A helical minibinder against a Bacillaceae response regulator

The starting design was a 71-residue minibinder whose two helices lay against a response regulator transcription factor from Bacillaceae.

Target sequence, possibly a single domain of the protein: MNEGKRILIVEDDQEIGRLLSVILTKSGMVSVLAYSGTEGLLQLQNNTYDLIILDLMLPGVSGEELINHVRKESYIPIIVISAKIDIEDKVQVLKMGADDYITKPFNQEEVVG

Starting binder sequence: SEMEEMEARFRAAMAMFPEVIEEALEEKKKRKGMSEEELRRLIERYRRFLRRFFEALLKIIRRIFEREEEQ

Computed backbone of the complex, before any changes:
């Protein structure tokens, strides 16, 4: 029980952030929600985490800047969630050091093309 | 093992997806005047997102446990 993983979620969409937090808790993990890149950076300075979940499109410090910051000091796994679906964006984010990339459900109609 | 126990917890959490998603989106249905068909489609998008999220999460956690064993 003390072995629950501690997860940082950096996501300004309160519905998605809450949804992920609730489900992680039901899975036996502890999550901390940050609603901006700036708040995410502050949380990283004050605590340690086993996994970081972050959106690229954040107010304040961008998701890309957060990835760069984390990778200067650690190899903590990073899962990116993003509304972007382009393969070039995915490849770029993985090259920056993210461990996975997941598309958010919030695409308007998932406009084809 | 701890890994097997974690996987069982993940499966139990996934079984709760329909209820958790419907509750989270119920306010959105009332506010936007969204039709039931539009809501059903939105629920399905959230279900796909959460399924893929947990698949990614589980893969990463498995690699963490494997590294701890290799030490």
């Amino acid at each position: 029980m003390n072995e629950g993983k501690r997860i940082l979620i950096v996501e300004d969409d309160q519905e998605i952030g809450r949804l992920l937090s609730v489900i992680l808790t039901k899975s036996g993990m502890v999550s901390v929600l940050a609603y901006s890149g700036t708040e995410g950076l502050l949380q990283l300075q004050n605590n340690t985490y086993d996994l970081i979940i972050l959106d690229l499109m954040l107010p304040g410090v961008s998701g890309e800047e957060l990835i760069n910051h984390v990778r200067k000091e650690s190899y903590i796994p990073i899962i990116v969630i993003s509304a972007k679906i382009d393969i070039e964006d995915k490849v770029q984010v993985l090259k920056m050091g993210a461990d996975d990339y997941i598309t958010k459900p919030f695409n308007q109609e998932e406009v084809v093309g | 093992s701890e890994m097997e126990e974690m996987e069982a917890r993940f499966r139990a959490a996934m079984a709760m997806f329909p209820e958790v998603i419907e509750e989270a989106l119920e306010e959105k249905k009332k506010r936007k005047g969204m039709s039931e068909e539009e809501l059903r489609r939105l629920i399905e998008r959230y279900r796909r997102f959460l399924r893929r999220f947990f698949e990614a999460l589980l893969k990463i956690i498995r690699r963490i446990f494997e590294r701890e064993e290799e030490q």

The binder's second helix set Phe49 and Phe53 against a hydrophobic surface that included target Leu20, Ile53, Ile81 and Ile102, and its far end reached target Lys5. The first helix ran along the target helix bearing Glu15, Leu19, Ile23 and Ser27. All structures, and all verdicts on whether binding rose, fell or held, were computed rather than measured. Each step altered the baseline, meaning the best design so far.

In step 1, the binder with valine in place of Ala13, isoleucine in place of Arg45 and valine in place of Tyr46 was predicted to underperform the baseline. Tyr46 had spanned target Ile16, Leu19 and Pro105, whereas valine reached only Pro105 and Phe106. Losing that span may have outweighed the closer packing at binder positions 13 and 45.

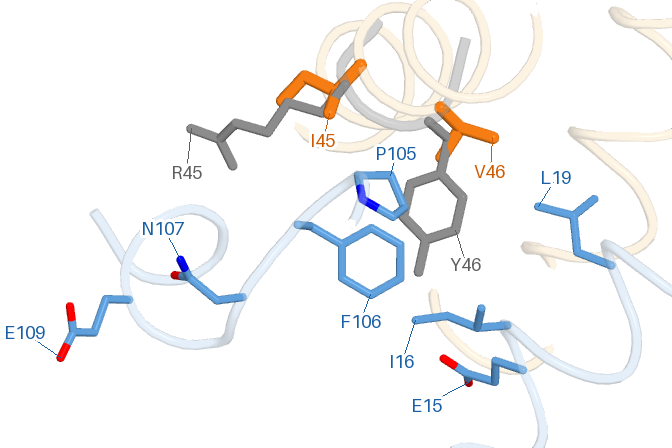
Valine in place of Tyr46 and isoleucine in place of Arg45, old side chains gray and new orange, with target Ile16, Leu19, Pro105 and Phe106 in blue. Here and below, any dashes link polar atoms that lie close in one sampled model; the text goes by what most predictions agree on, which may be fewer bonds.

When step 2 modeled tyrosine in place of Arg9, isoleucine in place of Leu25 and tryptophan in place of Phe53, the complex was destabilized. Tryptophan kept the phenylalanine's partners and added target Ile23, while binder Leu57 lost target Met29. The contacts did not clearly explain the decline.

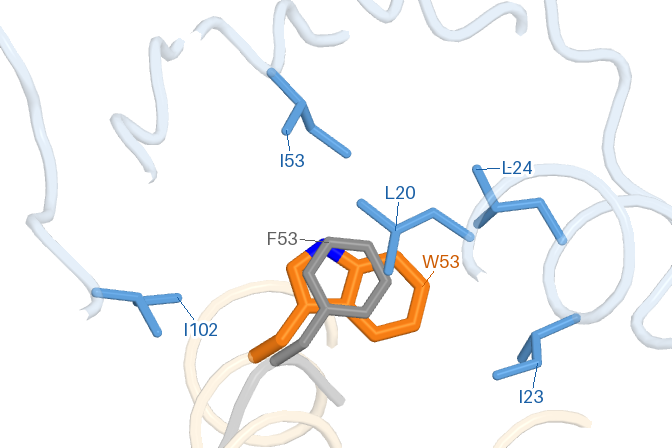
Tryptophan in place of Phe53, with target Leu20, Ile23, Leu24, Ile53 and Ile102.

With lysine in place of Glu2, aspartate in place of Ala13 and arginine in place of Leu57, the binder of step 3 was predicted to hold the target about as firmly. Asp13 and Arg57 formed hydrogen bonds to target Ser27 and Asn2, respectively, but binder Phe10 and Ile61 came away from target Met29. Gains and losses perhaps canceled, and the baseline stayed.

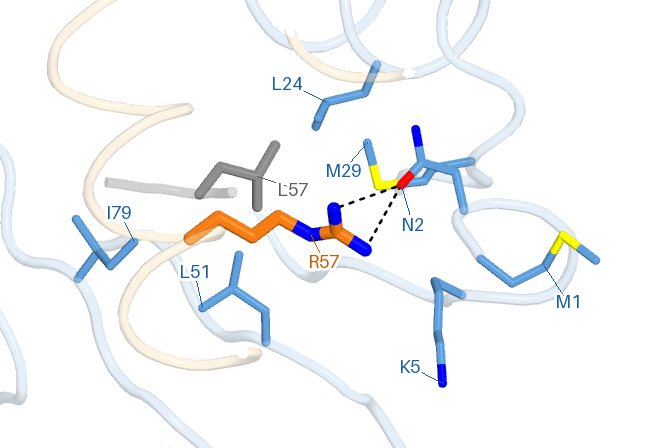
Arginine in place of Leu57, with target Asn2 and Met29.

In step 4, the binder with glycine in place of Phe10, isoleucine in place of Phe49 and methionine in place of Ile64 fell short of the baseline in predicted binding. Isoleucine kept target Lys104 and Pro105 but gave up Ile16, Leu20, Ile81 and Ile102, and glycine lost target Met29. New packing by binder Met64 apparently could not repay so much hydrophobic contact.

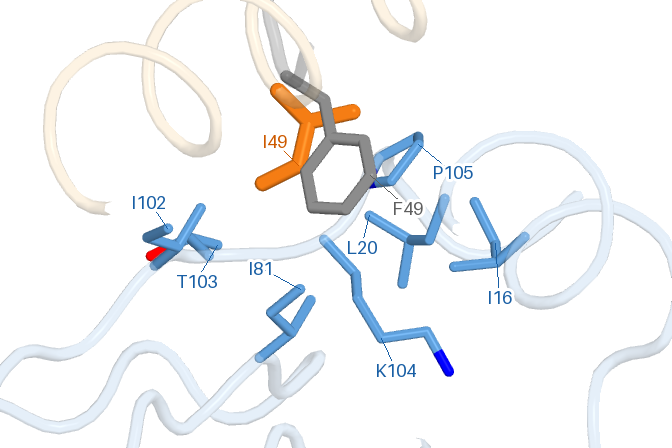
Isoleucine in place of Phe49, with target Ile16, Leu20, Ile81, Ile102 and Pro105.

When step 5 modeled leucine in place of Phe49, methionine in place of Phe53 and isoleucine in place of Phe54, the complex was greatly destabilized. The binder could not be placed reliably, so its new contacts were unknown. The three rings had covered much of the target's hydrophobic surface, which suggested that shape mattered there as well as hydrophobicity.

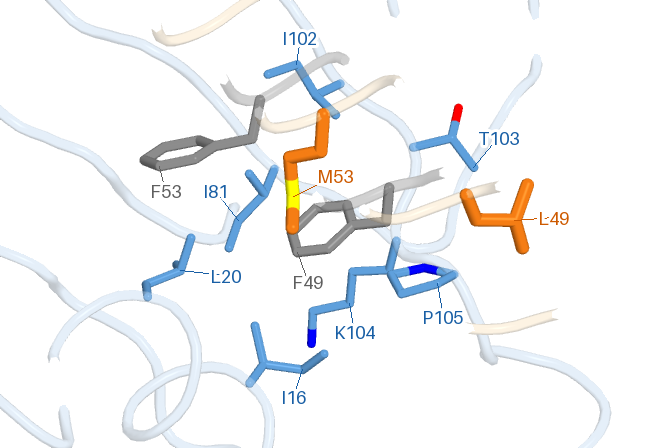
Leucine in place of Phe49 and methionine in place of Phe53, with target Leu20, Ile81 and Ile102.

With alanine in place of Arg9, asparagine in place of Lys59 and leucine in place of Phe65, the binder of step 6 was expected to hold on about as firmly. Alanine still rested on target Ser27, position 59 had no lasting partner before or after, and leucine only grazed target Lys5, where the ring had packed. The starting design remained the baseline.

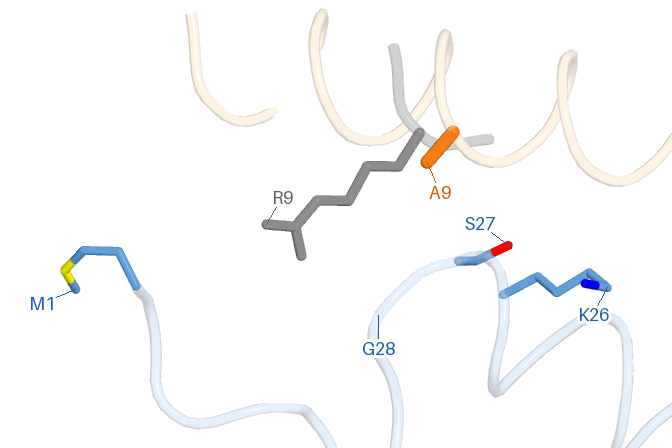
Alanine in place of Arg9, with target Lys26, Ser27 and Gly28.

In step 7, the binder with isoleucine in place of Phe10, threonine in place of Ala56 and tyrosine in place of Phe65 was predicted to outbind the baseline. Alanine had met only target Asp100; threonine hydrogen-bonded to it and also reached Ile79 and Ile102. A hydroxyl paired with a methyl plausibly suited this border between polar and hydrophobic surface, though its effect was not isolated. Binder Ile10 and Tyr65 kept target Met29 and Lys5, respectively. All three substitutions were carried forward.

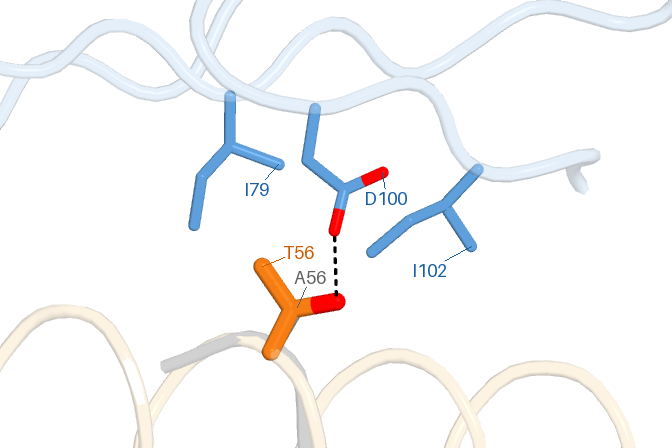
Threonine in place of Ala56, with target Ile79, Asp100 and Ile102.

When step 8 modeled tyrosine in place of both Phe49 and Leu50, and threonine in place of Ile61, the complex was sharply destabilized. Tyr49 lost target Leu20, Tyr50 gained it and hydrogen-bonded to the backbone of target Ile16, and Thr61 made no lasting contact. Burying hydroxyls on this hydrophobic surface may have cost more than the bond returned.

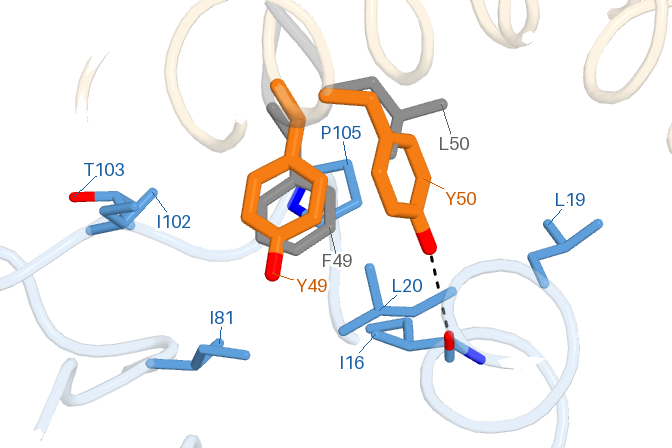
Tyrosine in place of Phe49 and Leu50, with target Ile16, Leu19, Leu20 and Ile81.

With phenylalanine in place of Ile10, isoleucine in place of Tyr46 and leucine in place of Phe49, the binder of step 9 was predicted to hold far less firmly. Leu49 retained only target Pro105, and Ile46 touched only target Phe106. The binder shifted, and its Thr56 lost the hydrogen bond to target Asp100, suggesting that the removed rings had helped seat the helix.

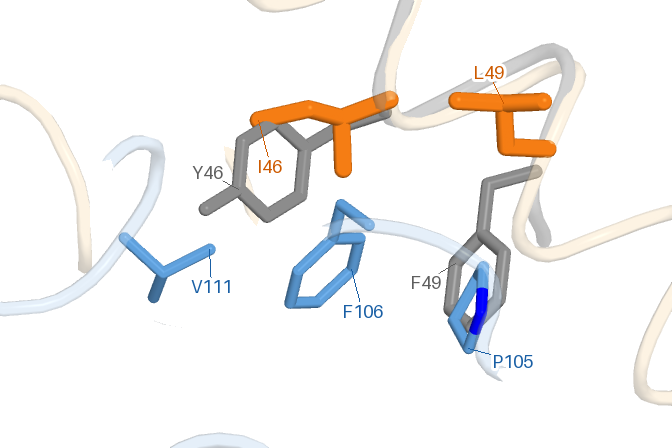
Leucine in place of Phe49 and isoleucine in place of Tyr46, with target Pro105 and Phe106, the old binder overlaid on the new pose.

In step 10, the binder with tyrosine in place of Arg9, valine in place of Phe49 and leucine in place of Phe54 fell far below the baseline in predicted binding. Tyr9 gained contacts around target Ser27, but Val49 reached only target Pro105, and Leu54 lost target Ile23. Again the binder moved, consistent with a small side chain failing to fill the site of Phe49.

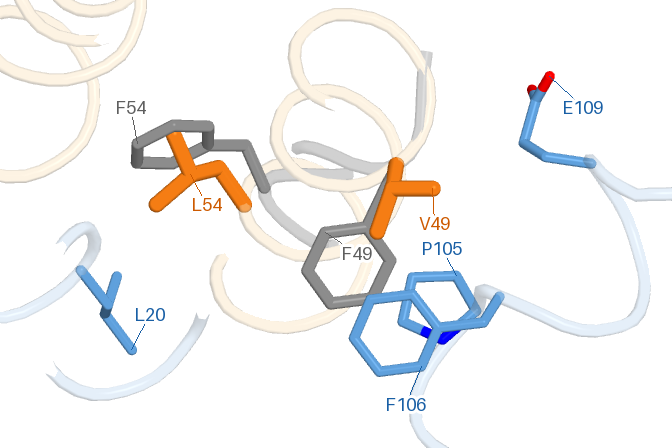
Valine in place of Phe49 and leucine in place of Phe54, with target Leu20 and Pro105, the old binder overlaid on the new pose.

When step 11 modeled histidine in place of both Phe17 and Ile64, and tyrosine in place of Phe49, the complex was strongly destabilized. His17 left the target helix, and His64 kept only target Pro77. In a shifted pose, Tyr49 lost target Leu20, Ile81 and Ile102. More polar side chains seemed a poor match for these largely hydrophobic sites.

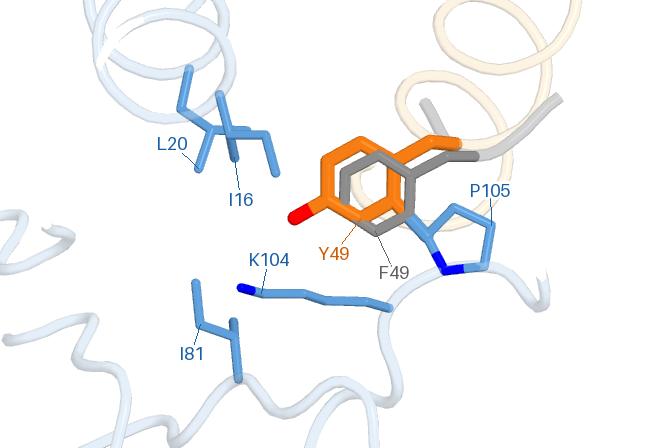
Tyrosine in place of Phe49, with target Ile16, Leu20 and Ile81, the old binder overlaid on the new pose.

With arginine in place of Ala12, glutamate in place of Arg45 and methionine in place of Ile61, the binder of step 12 was predicted to hold more firmly. Methionine settled against target Lys5 and Met29, which isoleucine had only brushed, so its longer reach may have helped. Glu45 stayed on target Pro105 and Phe106 without arginine's hydrogen bond to the backbone there, and Arg12 had no lasting target partner. All three entered the baseline.

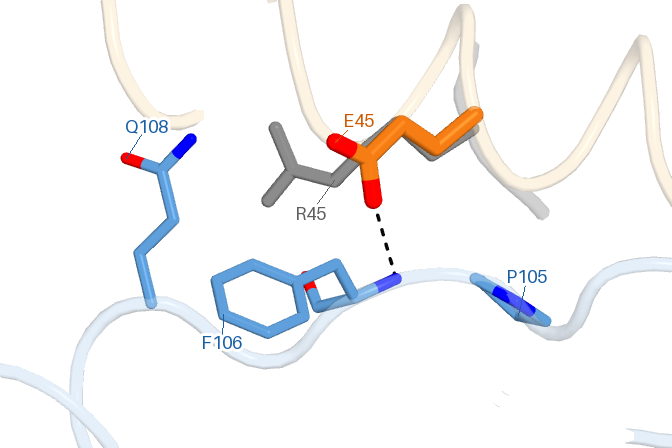
Glutamate in place of Arg45, with target Pro105, Phe106 and Gln108.

In step 13, the binder with histidine in place of Arg9, asparagine in place of Arg41 and lysine in place of Tyr65 was predicted to underperform the baseline by a wide margin. His9 kept target Ser27 but lost Met1, and Asn41 gave up a glancing contact. Lys65 abandoned target Lys5, possibly through charge repulsion, and the binder's first helix also lost packing against target Leu19 and Met29.

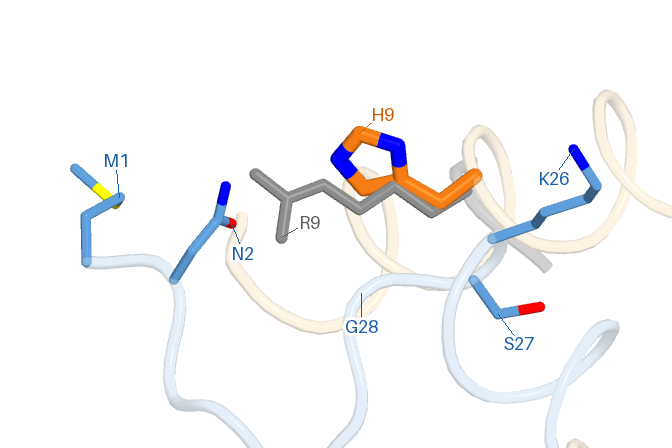
Histidine in place of Arg9, with target Met1 and Ser27.

When step 14 modeled methionine in place of Phe17, alanine in place of Leu25 and arginine in place of Lys59, the complex was stabilized. Methionine kept target Leu19, Val22 and Ile23 while releasing Lys26, arginine preserved the salt bridge to target Asp100, and position 25 stayed out of contact. Binder Ala13, Met14 and Val20 gained packing while other contacts lapsed, so the first helix may have settled more favorably. This design became the baseline.

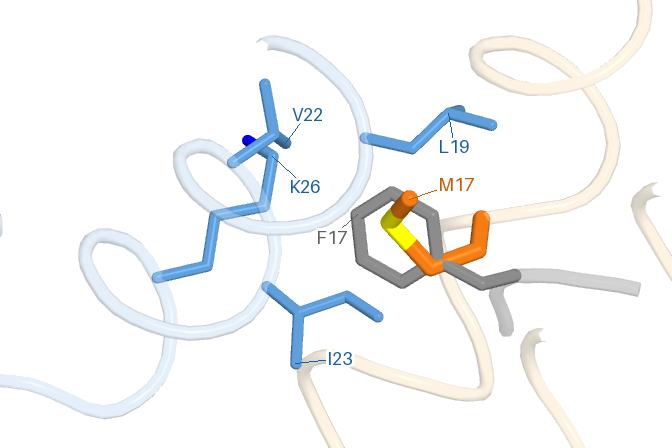
Methionine in place of Phe17, with target Leu19, Val22, Ile23 and Lys26.

With glutamine in place of Glu27, alanine in place of Tyr65 and aspartate in place of Glu68, the binder of step 15 was expected to hold less firmly. Glutamine removed a negative charge near target Glu15 but forfeited a salt bridge to target Arg18. Alanine no longer reached target Lys5, although Asp68 still paired with it. Either loss could have contributed.

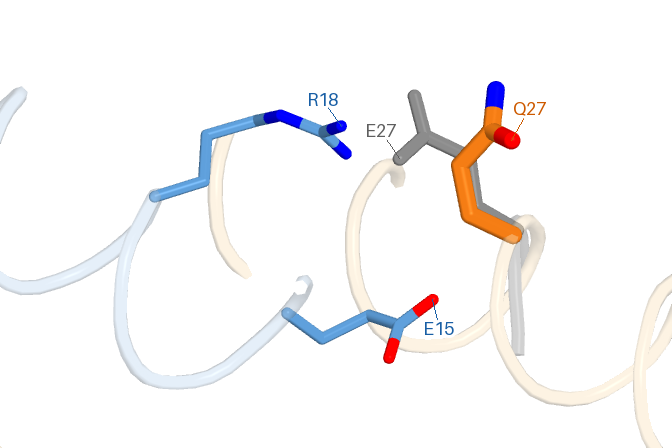
Glutamine in place of Glu27, with target Glu15 and Arg18.

In step 16, the binder with phenylalanine in place of Met17, lysine in place of Tyr46 and leucine in place of Phe53 trailed far behind the baseline in predicted binding. Phe17 kept only target Ile23, and Lys46 merely skimmed the surface that tyrosine had covered. Leu53 traded target Ile23 for Ile79 and stayed well packed, so the damage may have arisen largely at the other two positions.

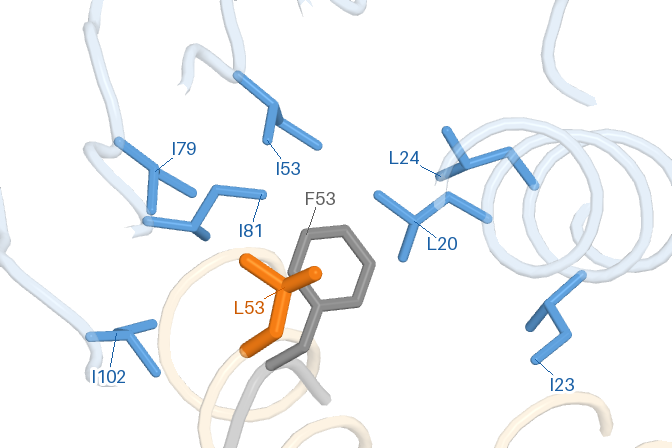
Leucine in place of Phe53, with target Leu20, Ile23, Ile53, Ile79 and Ile102.

When step 17 modeled aspartate in place of both Glu2 and Glu45, and leucine in place of Arg31, the complex was destabilized. Asp45 gained a hydrogen bond to the backbone of target Phe106, and Asp2 lost only a faint contact. Leucine erased a salt bridge to target Glu15, and binder Met17 slipped off target Leu19 and Val22. These losses apparently outweighed new salt bridges elsewhere.

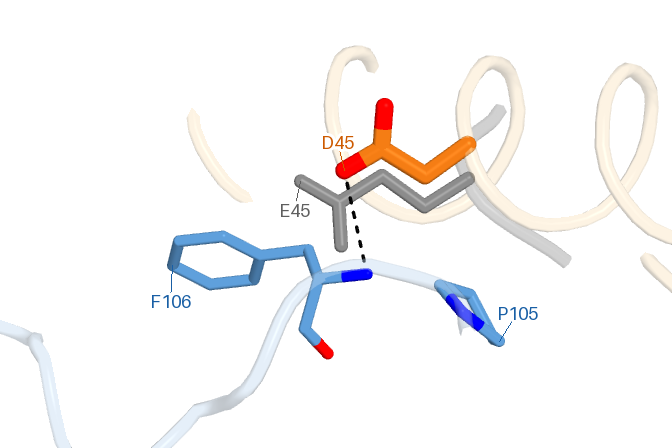
Aspartate in place of Glu45, with target Pro105 and Phe106.

The best design came from step 14 and combined the substitutions of steps 7, 12 and 14. It was predicted to bind far better than the starting design, with a confidently modeled interface.

Final binder sequence: SEMEEMEARIRRAMAMMPEVIEEAAEEKKKRKGMSEEELRRLIEEYRRFLRRFFETLLRIMRRIYEREEEQ

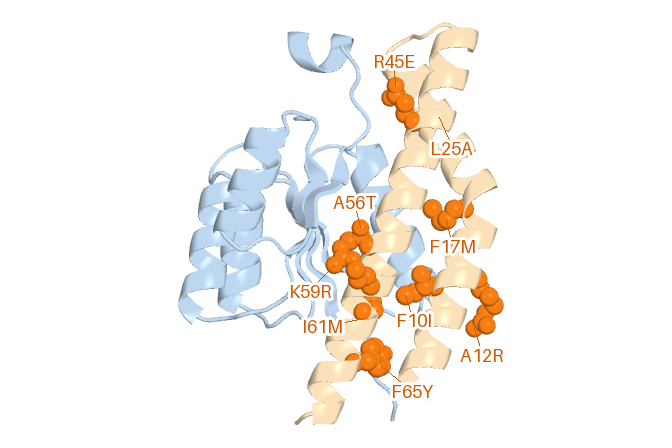
The whole final complex, with the target pale blue, the binder pale orange and side chains that differ from the start as orange spheres.

Taken together, the predictions favored an aromatic core on the binder's second helix: Tyr46 across target Ile16, Leu19 and Pro105, Phe49 against target Leu20, Ile81 and Ile102, and Phe53 beside it on target Ile53. The evidence was strongest for Phe49, since every design with isoleucine, leucine, valine or tyrosine there fared worse. Substitutions always came in threes, however, so each single-position preference remained an inference.

Around that core, the favored binder had threonine at 56 and a positive side chain at 59 for target Asp100, flexible methionines at 17 and 61, and isoleucine at 10 for target Met29. Its Glu27 and Arg31 complemented target Arg18 and Glu15. Its Tyr65 lay against target Lys5, although leucine had been tolerated at that position. The predictions argued against shrinking the core rings, making the core more polar, removing the salt bridges to the target helix, or setting a lysine beside target Lys5. Added contacts at the rim did not rescue designs that had lost their central packing.